The surface that this binder covers is a patch of β-sheet and its neighbouring loops on a bacterial DNA-binding protein of the MmcQ/YjbR family. Aliphatic and aromatic side chains lie there alongside basic and polar ones. The binder is a helical miniprotein of 73 residues. All structures and binding effects described here come from prediction, and none from measurement.

Target sequence: MAKKPEIERRGRSAERAALRHPSLASIEKHLARVRAIALAMPGASERKSHGEPTFFVGKRVFAMMSIDHHEDGRLAVLVPLAEGEQERLLAENPKRYYYPAYVGPSGWVGIHLSRISDAGLKRHVAAAWALVAPKKRPGR

Starting binder: DREDPIIMIMEMVGPTPAGLRLLERLKDRGTREQYRRALEFLDDPEYREDFEGDEDLVREFRERLERYLAEVR

The predicted pose of the binder on its target:
Amino acid sequence: MAKKPEIERRGRSAERAALRHPSLASIEKHLARVRAIALAMPGASERKSHGEPTFFVGKRVFAMMSIDHHEDGRLAVLVPLAEGEQERLLAENPKRYYYPAYVGPSGWVGIHLSRISDAGLKRHVAAAWALVAPKKRPGR
Amino acid sequence: DREDPIIMIMEMVGPTPAGLRLLERLKDRGTREQYRRALEFLDDPEYREDFEGDEDLVREFRERLERYLAEVR
Repeated sequence: MAKKPEIERRGRSAERAALRHPSLASIEKHLARVRAIALAMPGASERKSHGEPTFFVGKRVFAMMSIDHHEDGRLAVLVPLAEGEQERLLAENPKRYYYPAYVGPSGWVGIHLSRISDAGLKRHVAAAWALVAPKKRPGR
Repeated sequence: DREDPIIMIMEMVGPTPAGLRLLERLKDRGTREQYRRALEFLDDPEYREDFEGDEDLVREFRERLERYLAEVR
């Protein structure tokens, strides 16, 4: 959203922003980023849920892609957050984070993948994994 | 696609106050089979271990699943 080619910022009405959907190449790039990080977590697996690549540990989801969901132009990953973190992140960095409509009331956040470093993404995905992973896993 | 919205609440949110609210919003989207699977899922030892200390919420979530299952026809 921020780095739109100024040459085209115009074109038609502002509602053409809803028509600027992520390219296939961008989707593949960012999905690969999320996969590399999420599937490195202990016990992680991937399957589709509601049409989106979704990452599980045991019985729980710790990350879910949101790829142009309902043609919204977003390319994001949804993750759960610890108590209080959602409000903080949304207030502090609204260009990076958004309130997802479905699971937002549950403390999840959407992360715009083009606006986060690999290090930041890894921290979020690892923290999400730690929130939902079974607490009594045999550690040794 | 024919996803299971009831199990998805448990997978993404769990038996929490937010999960109960989401379950109420989606209660009419569940089939009888999906509710029965949800009750079995809730009792899976691997799932239940994540909610030690939250037994009141788990109990309330189960009661809600049972109520909504009884309302499906």

At the outset, the binder's first helix sets M12 against target V61, M64, V103 and W108, while E11 pairs its backbone with that of V61. The second helix meets target Y102 and S106, and binder F41, D44 and Y47 gather around target K59. Each step mutates the parent sequence, meaning the best design so far, and is compared with it.

If you make E3A+L26A in this binder, predicted binding goes down. Binder E3 rests against target H50, which alanine only grazes, and A26 gives up the contact that L26 makes with target Y102. Lost packing is a plausible cause, though the cost cannot be divided between the two truncations. Neither is kept.

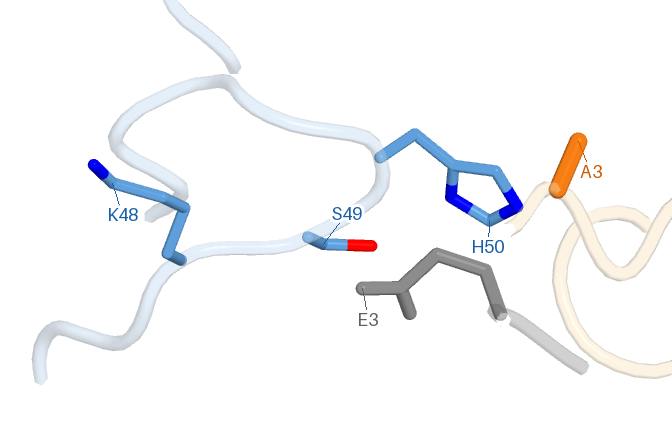
E3A beside target K48, S49 and H50, with the old side chain in gray, the new one in orange and target residues in blue. Dashes in these pictures mark polar contacts in a single prediction; the text follows the consensus of the predictions, so the two can differ.

Applied to this binder, G30A+F41L is predicted to be roughly neutral. Binder position 30 lies in a loop with no lasting hold on the target, and leucine at 41 lies against target K59 as phenylalanine does. The backbone of binder V13 gains a hydrogen bond to target R60, without evident benefit. The ring at 41 appears dispensable, but the parent sequence stays as it is.

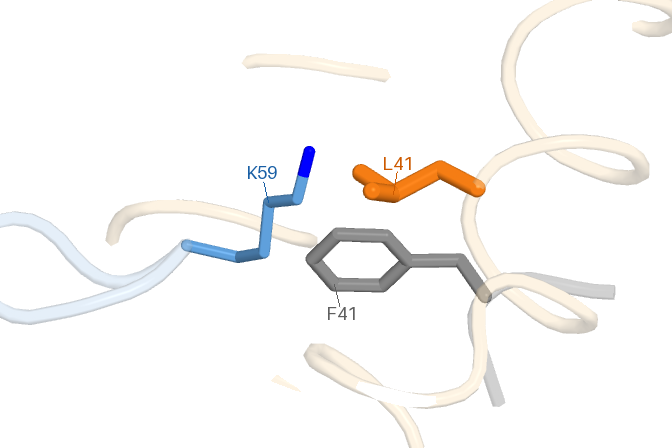
F41L next to target K59.

The pair M8W+V13N seems, in the model, to hurt binding. In the first helix, W8 retains methionine's contacts with target H50 and Y102 and adds V103, while N13 trades packing against target S106 for a hydrogen bond. New contacts need not be gains: the indole may fit awkwardly, or the amide may cost more to desolvate than its bond repays. Both mutations are dropped.

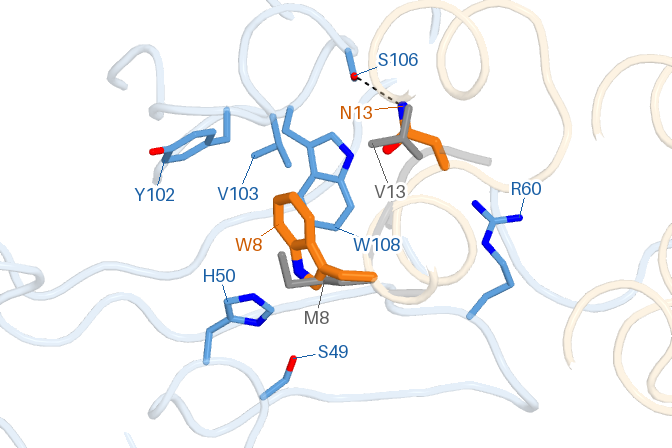
M8W and V13N among target H50, Y102, V103, S106 and W108.

Compared with the parent sequence, P5D+V13Q is expected to bind far worse and is set aside. Binder position 5 exchanges a glancing contact with target Y102 for one with target H50. Q13 still meets target S106, and binder D44 adds packing against target K59. These small shifts do not explain so large a loss, although this is again a polar amide in place of V13.

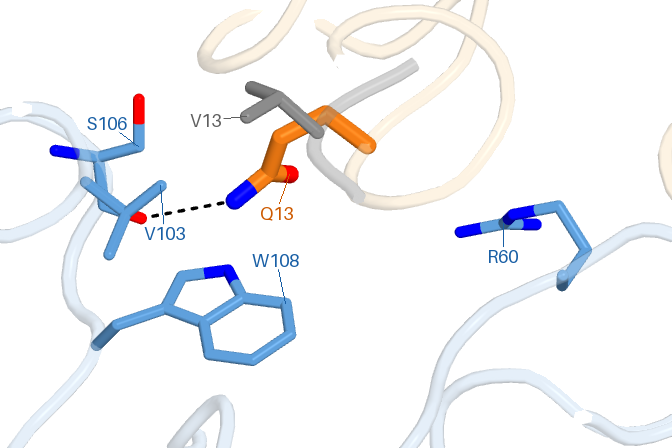
V13Q with target R60, V103, S106 and W108.

The sequence containing P5L+F41L is predicted to bind more tightly. Where proline only brushes target Y102, L5 settles against the ring, and nearby binder M8 now reaches target V103. L41 maintains the contact with target K59. Since F41L was earlier part of a neutral pair, P5L is the likelier source of the gain, probably by covering more aromatic surface. Both mutations enter the parent sequence.

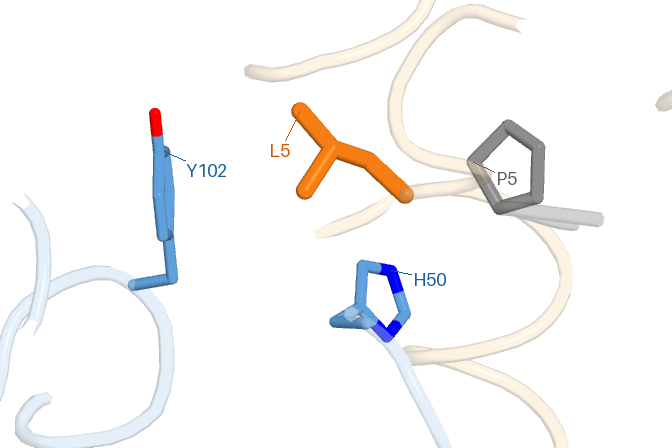
P5L near target H50 and Y102.

Against this new parent sequence, M12I+L22Y likely loses heavily on predicted binding. The model finds no reliable placement for the complex, so the new contacts cannot be described. In the parent, M12 lies among target V61, M64, V103 and W108, and L22 leans on target Y102. A β-branched isoleucine may lack methionine's reach, or tyrosine may crowd its neighbours. The pair is discarded.

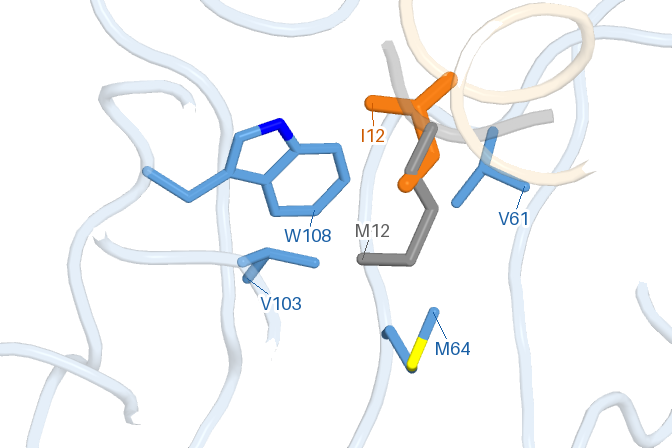
M12I with target V61, M64, V103 and W108.

If you make E11Q+E46R, computed binding falls sharply. Binder Q11 keeps the packing against target F56 and the backbone pairing with V61, but its backbone no longer bonds to R60. R46 all but leaves target K59, and the salt bridge from binder E52 to target K136 disappears. Removing two acids and adding a base probably suits this basic region poorly, and both glutamates stay.

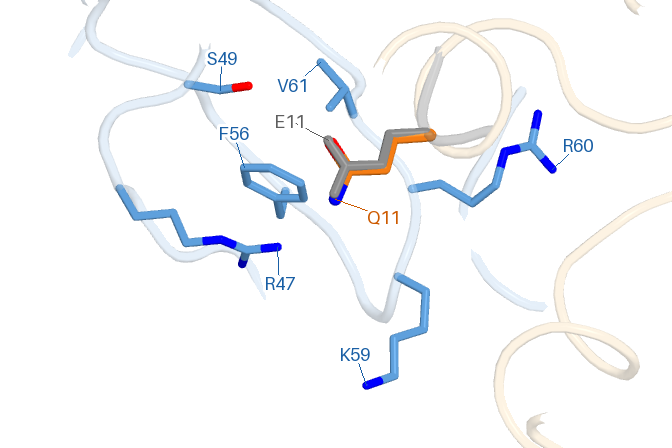
E11Q beside target R47, F56, R60 and V61.

Applied to the same parent, E11D+E46L is predicted to be strongly detrimental. D11 preserves the charge, yet also loses the backbone bond to target R60, while L46 still touches target K59. Farther off, binder R29, D50 and E52 lose their respective contacts with target Y102, P134 and K136. Glutamate's length at 11 may matter, but this step and the previous one also remove the acid at 46. Neither mutation is retained.

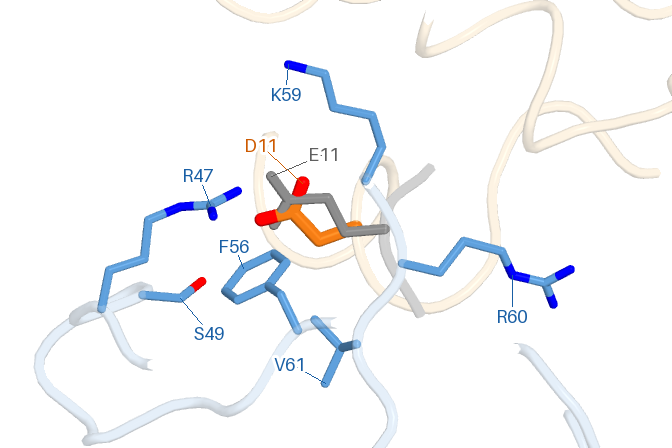
E11D beside target R47, F56, R60 and V61.

In the prediction, M12Y+L22I seems to hurt binding badly. Y12 meets the same hydrophobic cluster as methionine and adds a hydrogen bond to target S49, while I22 shifts from target Y102 to P105 and S106. Binder E49 gains a salt bridge to target R137, but the links from binder R29 to Y102 and from E52 to K136 vanish. A rigid ring may strain the cluster, or uncovering Y102 may be costly. The parent sequence stands.

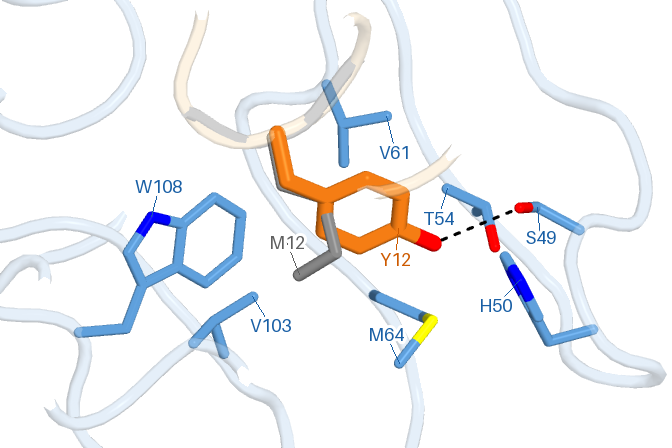
M12Y among target S49, V61, M64, V103 and W108.

Relative to the parent sequence, A18S+D50H is modelled to bind better. In the fourth helix, D50 simply rests against target P134. Histidine there forms hydrogen bonds to the backbone of target V57, K59 and V132 and nestles against G58, R60, A133 and P134. In the second helix, S18 adds a hydrogen bond to target S106 while preserving the packing. Together these gains apparently outweigh the loss of binder M8's contact with V103 and R29's bond to Y102. Both mutations are carried forward, so each chain now has an H50.

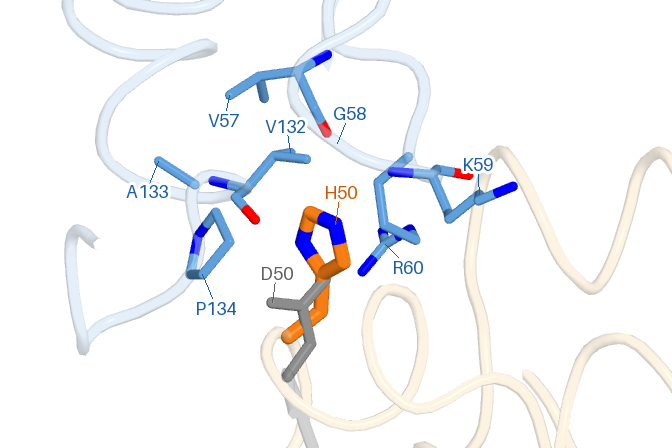
D50H with target V57 to R60 and V132 to P134.

Against the updated parent sequence, L5Y+E46N likely ties on predicted binding. Binder Y5 covers target Y102 as leucine does, and N46 stays against target K59 while letting go of G58. Position 5 thus seems to accept either large side chain. The charge at 46 also looks dispensable, which casts more suspicion on the earlier changes to E11. The parent keeps L5 and E46.

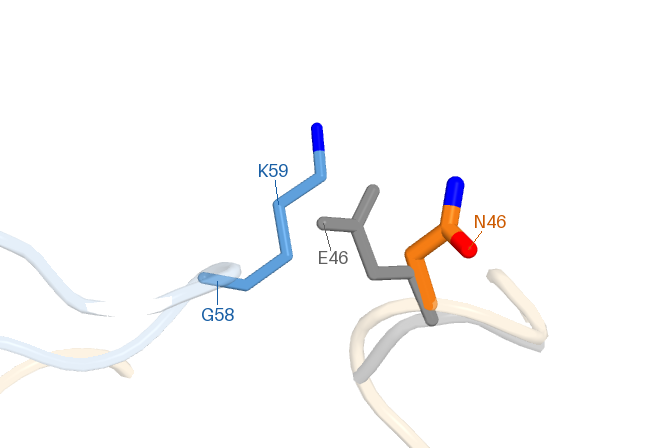
E46N next to target G58 and K59.

If you make V13Y+F51W, predicted binding drops steeply. Binder Y13 reaches target W108 as well as S106, and W51 lies against target R60 as phenylalanine does. However, binder M8 leaves Y102, the M12 backbone loses its bond to W108, and S18 loses its bond to S106. The added bulk plausibly pushes neighbouring contacts out of register, and the pair is rejected.

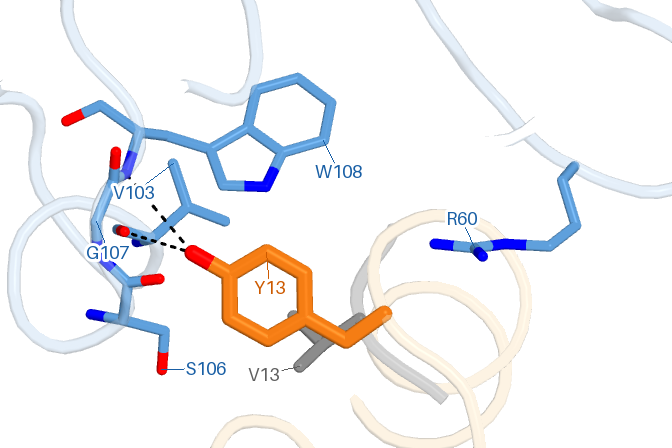
V13Y near target R60, V103, S106 and W108.

Applied to this binder, E49R+H50R is expected to be highly detrimental. Binder E49 lies against target P134, whereas R49 brings a positive charge close to target R137. R50 bonds to the backbone of target L131 and A133 and touches V132, but abandons the stretch from V57 to R60. Both repulsion and the loss of histidine's bridge between two target segments may contribute. Neither arginine is adopted.

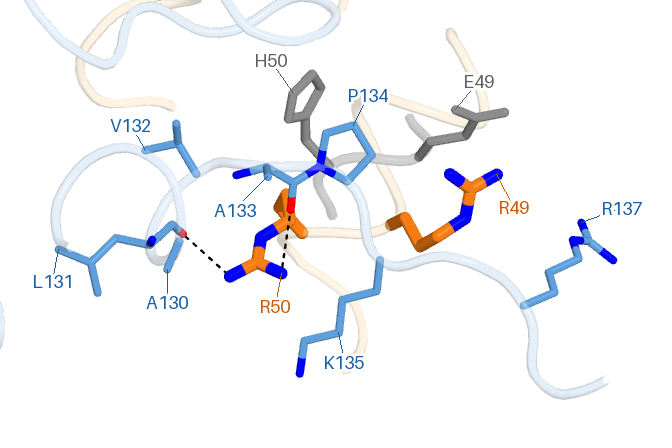
H50R and E49R with target L131, V132, A133, P134 and R137.

The combination H50N+F51D seems to hurt computed binding. Binder N50 reproduces histidine's hydrogen bonds to the backbone of target V57, K59 and V132, but no longer packs against G58 or A133. D51 loses phenylalanine's contact with target R60 and forms no steady salt bridge in its place. Hydrogen bonds alone appear insufficient without the surrounding packing, and the parent sequence is unchanged.

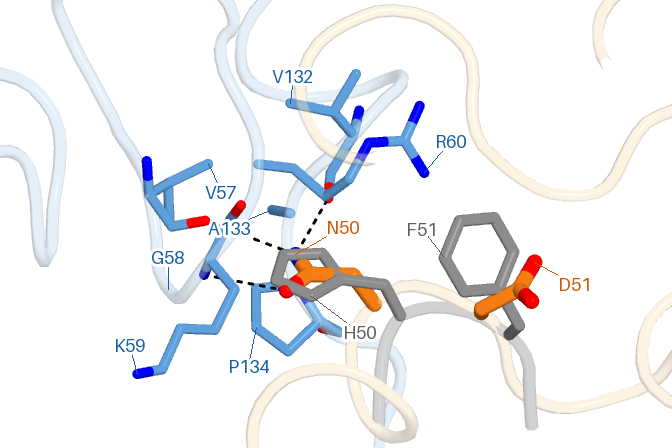
H50N and F51D with target V57 to R60 and V132 to P134.

Compared with the parent sequence, E11H+S18M is predicted to bind much worse. In this parent, E11 forms a salt bridge with target R47. Histidine forfeits it, though it retains the other contacts and adds a bond to the backbone of target K59, a residue that binder H50 now also packs against. M18 touches target P105 and S106 but lacks serine's hydrogen bond. The lost polar pairings probably outweigh the additions, so E11 and S18 remain.

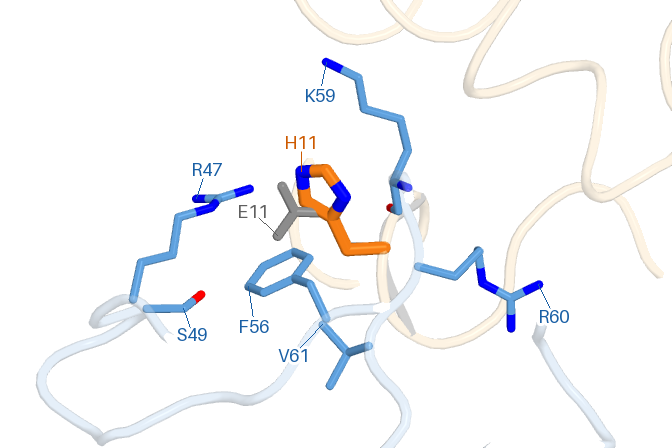
E11H beside target R47, F56, K59, R60 and V61.

The sequence containing M10Q+H50Y is modelled to bind far more loosely. Binder position 10 only skims target R60 with either side chain. Y50 keeps the bonds to the backbone of target V57 and K59 but loses the one to V132. Elsewhere, binder D4 and M12 lose their backbone bonds to target H50 and W108, and M8 parts from Y102. The longer ring may shift the whole binder, and the pair is not kept.

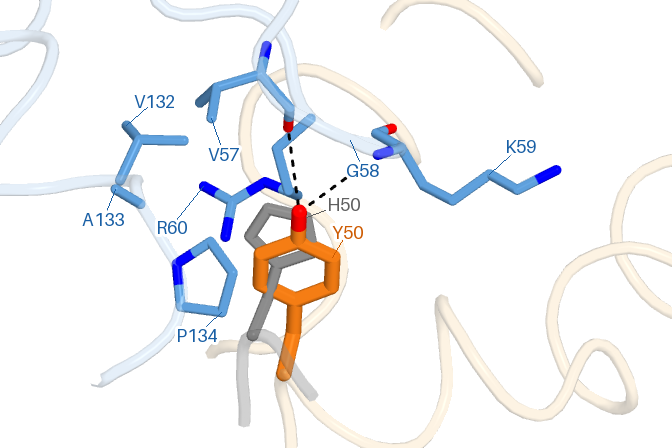
Binder H50Y with target V57, K59, R60, V132 and P134.

Against the parent sequence, R25W+H50Y likely loses by a wide margin in the prediction. Binder R25 hardly reaches target P105, whereas W25 lies against Y102, and binder M8 regains V103. Y50 packs broadly and bonds to the backbone of target V57, G58 and K59, but again not V132. The contacts explain little of so large a loss, though H50Y is the common suspect in this step and the previous one. These mutations are also dropped.

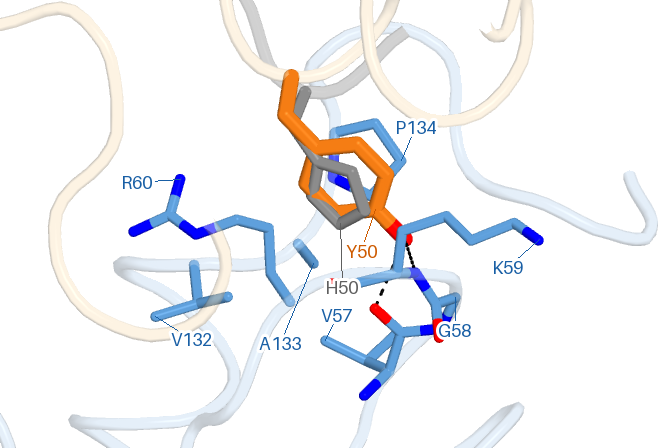
Binder H50Y with target V57, G58, K59, V132 and A133.

The best design overall carries P5L+A18S+F41L+D50H. It is predicted to bind far better than the starting binder, and its interface is modelled with confidence.

Final binder: DREDLIIMIMEMVGPTPSGLRLLERLKDRGTREQYRRALELLDDPEYREHFEGDEDLVREFRERLERYLAEVR

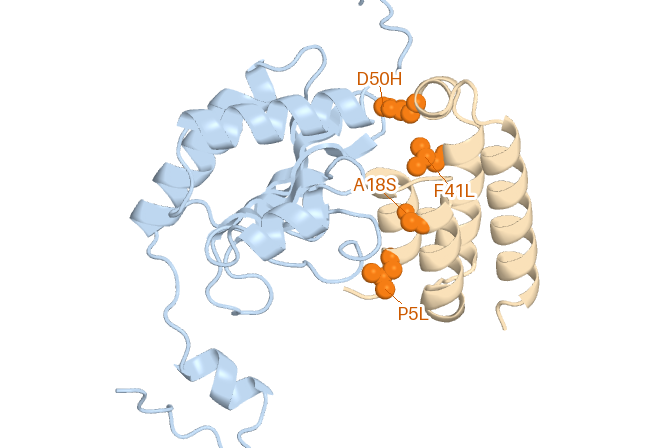
The whole final complex, with the target in pale blue, the binder in pale orange and the side chains of P5L, A18S, F41L and D50H as orange spheres.

Because the mutations come in pairs, the preferences of single positions are inferences. In the binder's first helix, the predictions favor a flexible methionine at 12 for the cluster of target V61, M64, V103 and W108, and a glutamate at 11 that pairs with the V61 backbone while reaching R47. They favor hydrophobic cover for target Y102, from leucine or tyrosine at binder position 5 together with M8, L22 and L26. Beside target S106 they favor compact residues, valine at 13 and a hydrogen-bonding serine at 18.

In the fourth helix, the predictions favor histidine at 50, which joins the target segments around K59 and V132 through both hydrogen bonds and packing, with binder F51 against target R60. Binder positions 41 and 46, next to K59, appear more forgiving. The changes to avoid are those that accompany weaker predicted binding: uncovering target Y102, replacing binder E11 or M12, putting an amide or a large ring at 13, enlarging the residue at 50, and bringing arginines toward the target's basic loops.